The surface this binder covers on large ribosomal subunit protein bL21c is a patch of beta strands and their adjoining loops. It is rich in leucine and isoleucine, with several lysines around the edges. The binder is a 63-residue miniprotein with a short strand and three helices.

Here is the target: MKTKTYAIIEIGGKQLFIKKNYFYDINHINSQIGSIISLNKILLIQRNKLILIGKPYLKSVIIEAEILKHFQEKKILVLKMKRKKKQKRKQGYRNKLTRIFISNILLTNTFH

And here is the starting binder: EDVYVVDEEDYEEIEKLNPKHLFLLIKVLKLAKGLSDEEFRKVLRKMIKVLMEEVKKEEEEEQ

In silico complex, binder last:
């Protein structure tokens, strides 16, 4: 029987539902590609029938994420026109994003 | 550390929620962070009832 494990975290001002061995795109964070970071704002974790909810954050849970890449995503934007001189202007806003890979979700507590 | 362990009967109700509703539940529970475990459990159970009613309404409106 496979273990059901997921967590809900807060990162980059947003809540995120995560599982081990999946990747997620979040608002850019200033960390080097290839580094391993620990997520410290963990709101909820479920492991099988055990559900823990932080008040407000869980400290007995270790979530490790690897930084995979930083990139920009182009959005469709209202054009800022301008052509007076030689302008150029058509531009898209780009959201800066970071892709992270969840490599481990570990529960280190003694809760029973 | 302030941790709330969910009772088994509440676990069964939480399993019925989708991630959208879980996010809402957690947002409300963050406001309850200073409460005793008994009071926190009451907020949790009230919010589960509200979320289940919202699911039911959404299903009826789709029909």

All the structures and binding effects we discuss are computed, and none is measured. At the outset, the binder's strand pairs with the target's backbone around Ile51 to Lys55, and its second helix lies across the target's Ile8, Phe17 and Leu43. Each variant edits the incumbent, the best binder so far, and is compared with it.

## Variant 1: positions 11, 33 and 35

We begin with phenylalanine in place of Tyr11, alanine in place of Lys33 and lysine in place of Leu35. Predicted binding rises. In the first helix, Phe11 keeps tyrosine's contacts with the target's Lys49 and Ile51 and adds Gln46. In the loop after the second helix, Ala33 meets the target's Pro56 as well as Lys55, while Lys35 retains the backbone hydrogen bond to Lys55. Shedding a hydroxyl and a long charged side chain may allow a closer fit, though we cannot divide the credit. All three edits carry forward.

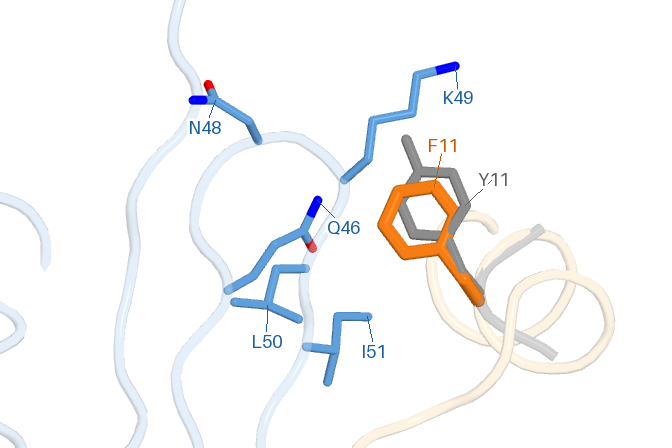
Phenylalanine in place of Tyr11 near the target's Gln46, Lys49 and Ile51, with the old side chain gray, the new one orange and target residues blue. These views use one predicted model apiece and draw its polar contacts as dashes; the text counts only contacts that most of the models share.

## Variant 2: positions 6, 11 and 40

Now take methionine in place of Val6, alanine in place of Phe11 and tyrosine in place of Phe40. This variant is predicted to bind more weakly than the incumbent. Met6 preserves valine's contacts, but Ala11 reaches only the target's Ile51, and Tyr40, in the third helix, loses the target's Ile53. Reduced nonpolar contact at either site could be responsible.

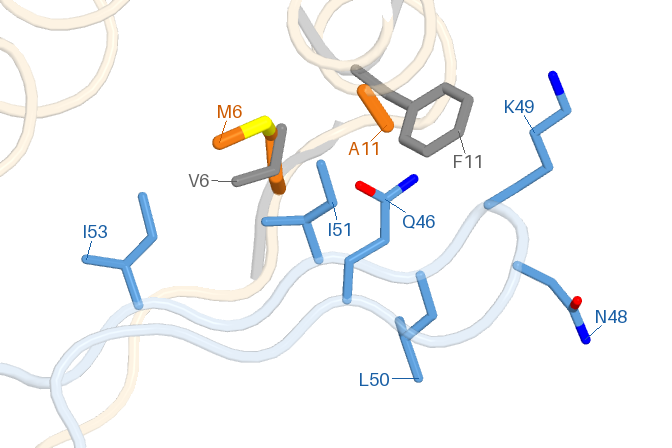
Alanine in place of Phe11 and methionine in place of Val6, with the target's Gln46, Lys49, Ile51 and Ile53.

## Variant 3: positions 11, 15 and 40

For tyrosine in place of Phe11, glutamine in place of Glu15 and lysine in place of Phe40, the prediction is that binding goes down. Tyr11 finds the backbone of the target's Asn48, and Gln15 trades a salt bridge with the target's Lys4 for hydrogen bonds. Lys40 gives up the ring's contact with the target's Ile53 and brings positive charge close to Lys55, a plausible source of repulsion.

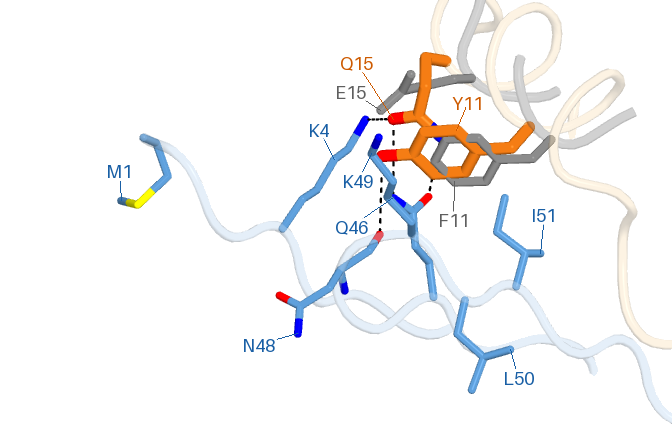
Tyrosine in place of Phe11 and glutamine in place of Glu15, with the target's Lys4, Gln46, Asn48 and Lys49.

## Variant 4: position 36

The binder bearing aspartate in place of Ser36 performs like the incumbent in the prediction. An acid near the target's Lys55 sounds attractive, but both side chains only graze it from this loop, and no salt bridge forms. We keep serine.

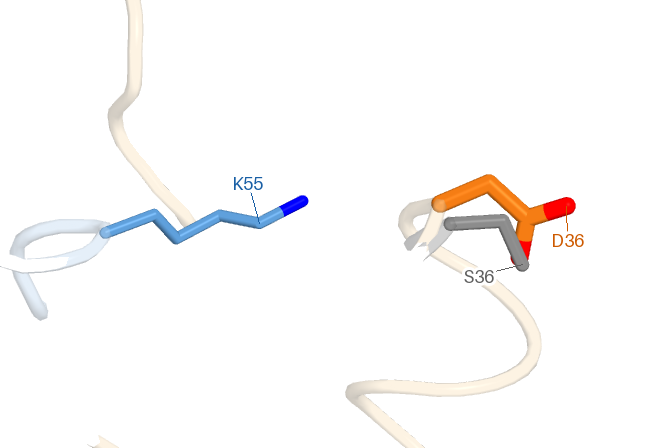
Aspartate in place of Ser36, with the target's Lys55.

## Variant 5: positions 11, 26 and 33

With glutamate in place of Phe11, phenylalanine in place of Ile26 and leucine in place of Ala33, we expect the target to be bound far less well. Glu11 hydrogen-bonds to the target's Gln46 but sets a charge against nonpolar Ile51. In the second helix, Ile26 rests on the target's Ile8, Leu43 and Leu44; the ring keeps only Leu43 of these and turns to Ile53. Leu33 retains alanine's partners. Misplaced charge and poor shape are both candidates.

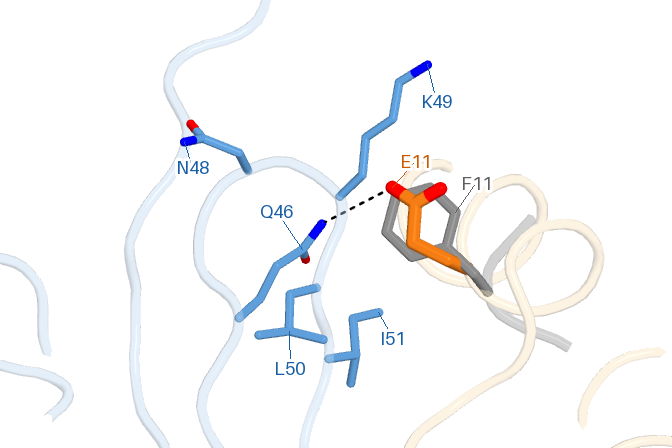
Glutamate in place of Phe11, with the target's Gln46, Lys49 and Ile51.

## Variant 6: position 26

When we introduce tryptophan in place of Ile26, modelled binding is weakened. Tryptophan contacts the target's Gln15 and Leu43 but abandons Ile8 and Leu44. This edit stands alone, so we can infer that the site wants a particular shape, and that more hydrophobic bulk is no substitute.

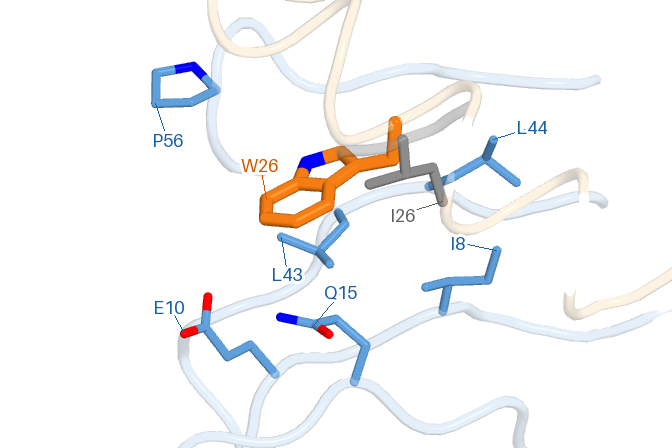
Tryptophan in place of Ile26, with the target's Ile8, Gln15, Leu43 and Leu44.

## Variant 7: position 6

Given lysine in place of Val6, predicted binding stays about level. Valine, just past the strand, pairs with the backbone of the target's Ile51 and lies against Ile51 and Ile53; lysine makes no lasting contact. Meanwhile the binder's Asp2 shifts from the target's Lys55 toward Leu58, Lys59 and Ser60. That rearrangement may compensate, so valine's contacts could still matter. Valine stays.

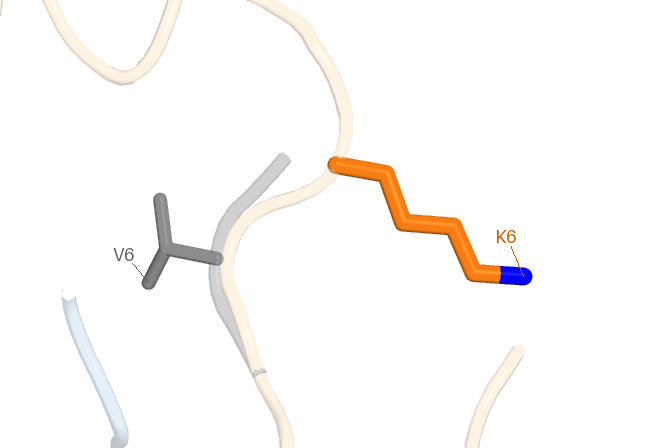
Lysine in place of Val6, with the old binder laid onto the new pose and no target residue near enough to draw.

## Variant 8: position 23

How does methionine in place of Phe23 compare with the incumbent? The two are predicted to bind about equally. From the second helix, methionine still covers the target's Ile8 and Gln15 but lets go of Leu16 and Phe17. The ring appears dispensable, although with no gain we retain it.

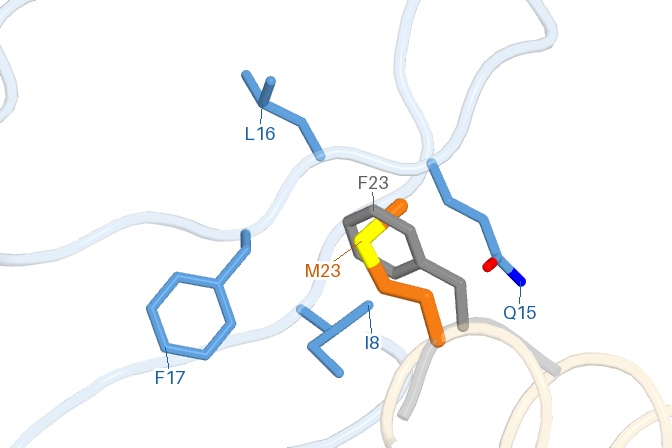
Methionine in place of Phe23, with the target's Ile8, Gln15, Leu16 and Phe17.

## Variant 9: position 1

Here is the call for serine in place of Glu1: predicted binding is up. At the binder's N-terminus, glutamate only brushes the target's Lys59, and serine only brushes Lys55 and His112. These contacts do not explain the gain, but the edit is isolated, and Ser1 joins the incumbent.

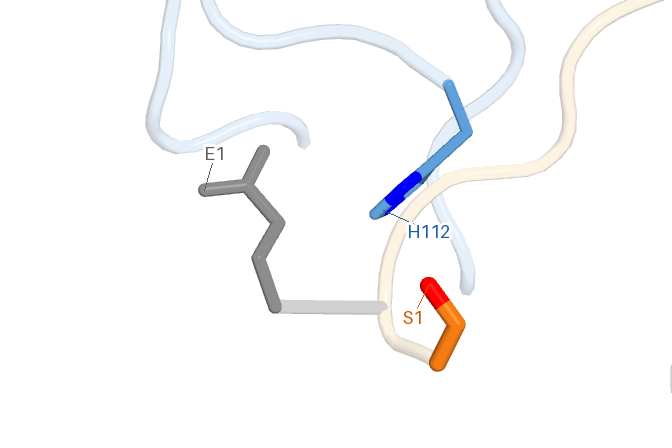
Serine in place of Glu1 near the target's His112, with the old binder laid onto the new pose.

## Variant 10: positions 6, 22 and 40

The binder with isoleucine in place of Val6, phenylalanine in place of Leu22 and aspartate in place of Phe40 is predicted to fall far short of the incumbent. Its placement on the target is too uncertain for us to read new contacts. A ring might crowd the spot where Leu22 meets the target's Tyr6 and Ile8, and aspartate removes the ring that covers the target's Ile53, but either explanation is conjecture.

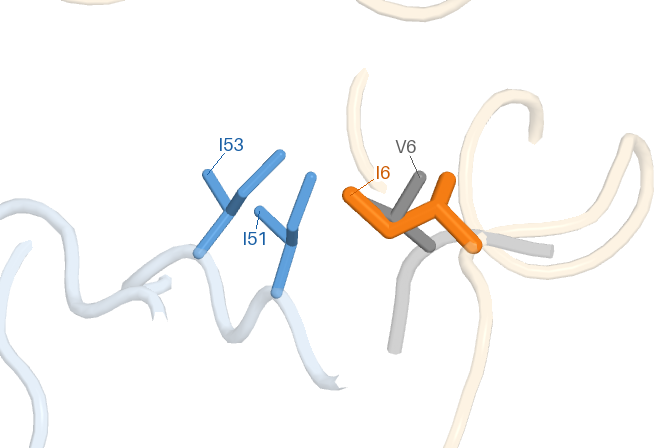
Isoleucine in place of Val6, with the target's Ile51 and Ile53.

## Variant 11: positions 5, 27 and 29

Following isoleucine in place of Val5, asparagine in place of Lys27 and alanine in place of Leu29, the target is expected to be bound about as well as before. On the strand, Ile5 keeps the target's Leu52 and adds Phe111. In the second helix, Asn27 hydrogen-bonds to the target's Gln15, which lysine leaned against, while Ala29 nearly loses leucine's contact with Ile53. Gains and losses may cancel, and the incumbent stands.

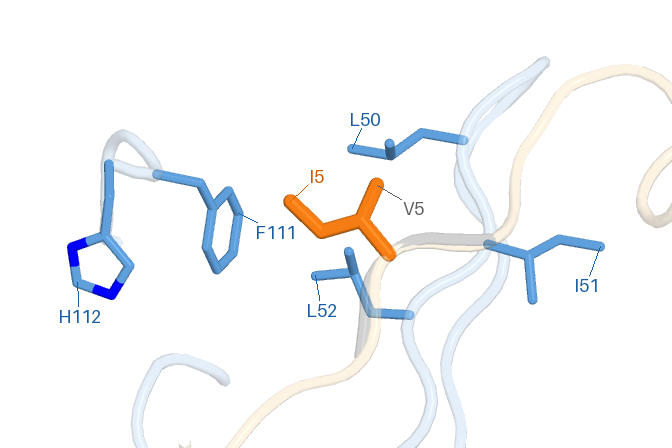
Isoleucine in place of Val5, with the target's Leu52 and Phe111.

## Variant 12: positions 22, 33 and 44

Put in glutamine in place of Leu22, lysine in place of Ala33 and methionine in place of Leu44, and computed binding is greatly weakened. Gln22 hydrogen-bonds to the target's Tyr6 but leaves Ile8. Lys33 loses the target's Lys55 and scarcely reaches Pro56. The binder's residue 44 remains marginal to the interface, so suspicion falls on the two polar replacements.

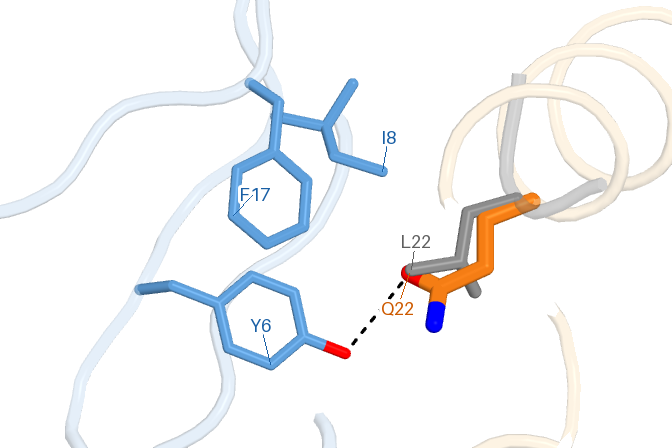
Glutamine in place of Leu22, with the target's Tyr6, Ile8 and Phe17.

## Variant 13: positions 1, 26 and 33

With threonine in place of Ser1, alanine in place of Ile26 and valine in place of Ala33, predicted binding drops sharply. Thr1 has no settled partner, and Ala26 reaches only the target's Leu43, probably leaving a gap. Val33 keeps alanine's contacts, but nearby Lys35 loses its backbone hydrogen bond to the target's Lys55. An underfilled site and a disturbed loop could both contribute.

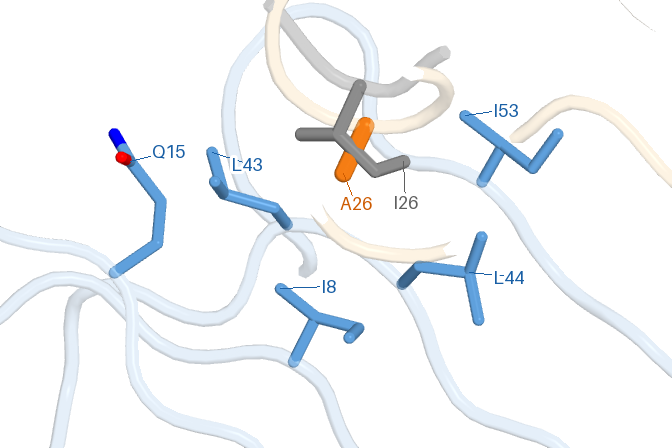
Alanine in place of Ile26, with the target's Ile8, Leu43 and Leu44.

## Variant 14: positions 1, 2 and 4

Next come tyrosine in place of Ser1, tryptophan in place of Asp2 and isoleucine in place of Tyr4. The variant is modelled as a weaker binder than the incumbent. Tyr1 hardly engages the target, and Ile4 keeps tyrosine's contacts. Trp2 exchanges a salt bridge with the target's Lys59 for packing against Lys55 and Lys59. The backbone pairing survives, so the cause is unclear; large rings may simply suit this end poorly.

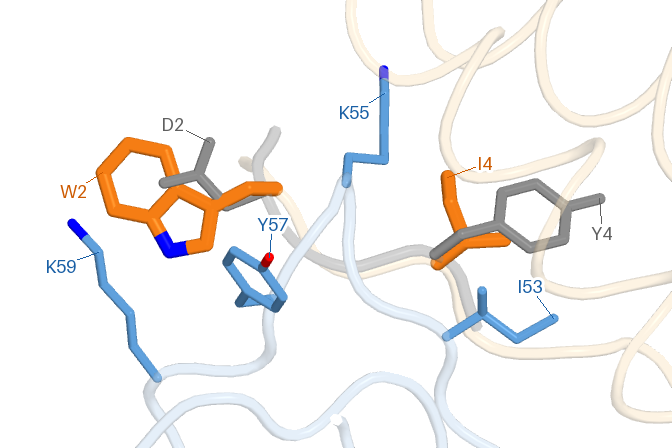
Tryptophan in place of Asp2 and isoleucine in place of Tyr4, with the target's Ile53, Lys55 and Lys59.

## Variant 15: positions 2, 4 and 23

For asparagine in place of Asp2, phenylalanine in place of Tyr4 and leucine in place of Phe23, the computed call is that binding goes up. Asn2 also gives up the salt bridge to the target's Lys59, so that bridge looks inessential. Phe4 keeps its backbone bond to the target's Ile53 and now packs against that residue as well as Lys55. Leu23 holds the target's Ile8, Gln15 and Leu16, releasing Phe17. Better nonpolar fit is plausible, though no edit is isolated. This becomes the incumbent.

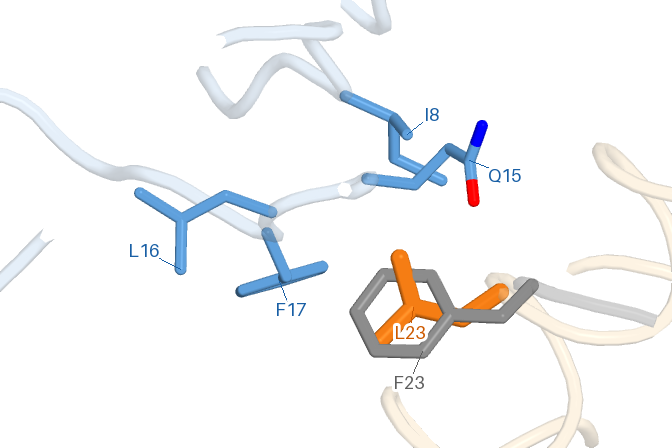
Leucine in place of Phe23, with the target's Ile8, Gln15, Leu16 and Phe17.

## Variant 16: position 4

With leucine in place of Phe4, the binder is predicted to perform much like the incumbent. Leucine preserves the backbone bond and packing at the target's Ile53 but loses Lys55. An aromatic ring therefore seems optional on this strand. We stay with phenylalanine.

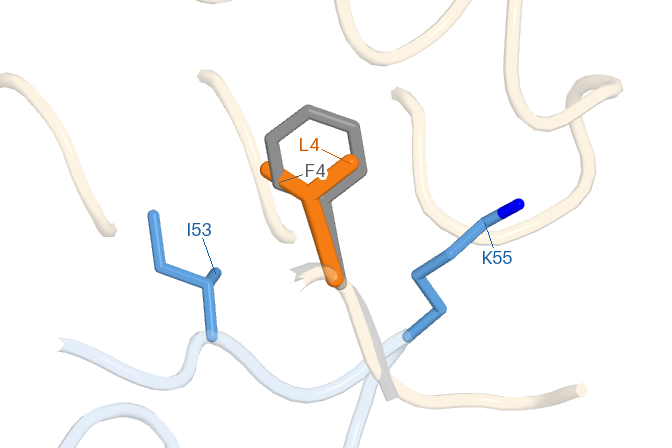
Leucine in place of Phe4, with the target's Ile53 and Lys55.

## Variant 17: position 35

After histidine in place of Lys35, we expect the target to be held about as well as by the incumbent. Both residues hydrogen-bond to the target's Lys55 through their backbone, which may be why the side chain matters little. Lysine remains.

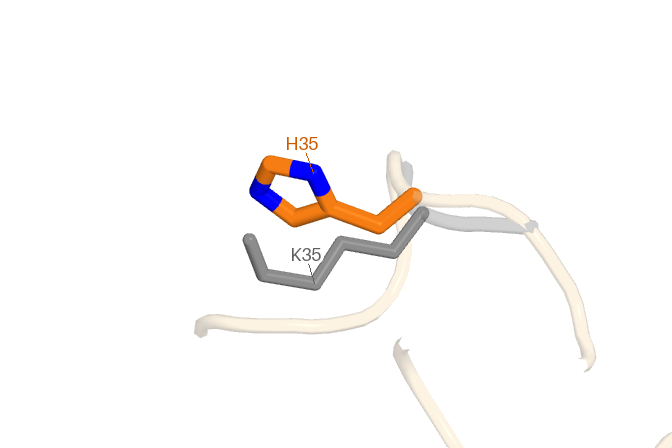
Histidine in place of Lys35, with no target residue close enough to show.

## Variant 18: positions 1, 5 and 11

When we introduce tryptophan in place of Ser1, tryptophan in place of Val5 and leucine in place of Phe11, predicted binding is weakened. Trp1 now lies against the target's Pro56, Tyr57 and Lys59, while Trp5 and Leu11 each keep the old partners and add the target's Leu50. The contacts leave the loss unexplained, a reminder that touching more of a target need not help. We keep none of these edits.

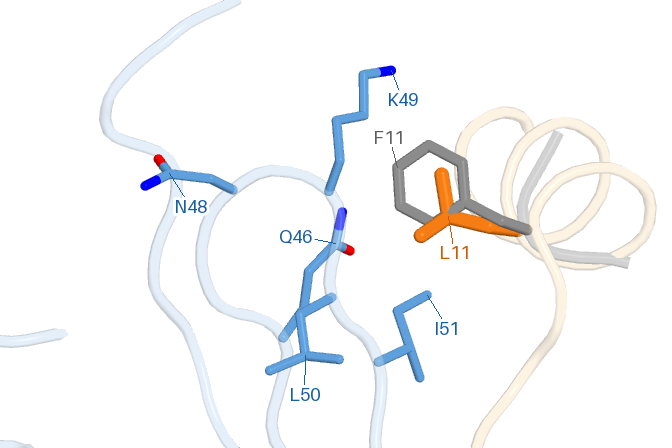
Leucine in place of Phe11, with the target's Lys49, Leu50 and Ile51.

## What this target wants

The best design overall is variant 15, predicted to bind far better than the start, with a confidently modelled interface.

Its sequence is: SNVFVVDEEDFEEIEKLNPKHLLLLIKVLKLAAGKSDEEFRKVLRKMIKVLMEEVKKEEEEEQ

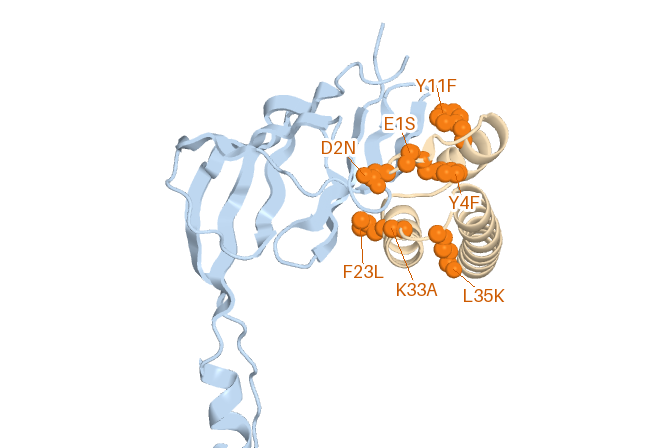
The whole final complex, with the target pale blue, the binder pale orange and side chains that differ from the start as orange spheres.

The predictions favor a binder whose residues 2, 4 and 6 pair with the target's backbone at Lys55, Ile53 and Ile51, with phenylalanine or leucine at binder position 4 and a small serine at position 1.

They also favor well-fitted nonpolar side chains. On the binder, that means Ile26 against the target's Ile8, Leu43 and Leu44, Leu22 against Tyr6 and Phe17, Phe11 against Lys49 and Ile51, Phe40 against Ile53 and Lys55, and a compact Ala33 beside Pro56. Of these, only position 26 is tested alone, so the other preferences are less certain. Binder position 23 accepts several nonpolar shapes, and positions 35 and 36 tolerate the swaps tried. Around this core, the binder's Lys30 and Asp37 form salt bridges with the target's Glu10 and Lys55.

What the predictions disfavor is tryptophan at binder position 26 and, on the evidence of combined edits, other size changes there, polar or charged replacements at 11, 22 and 40, larger residues at 33, and bulky rings at the N-terminus.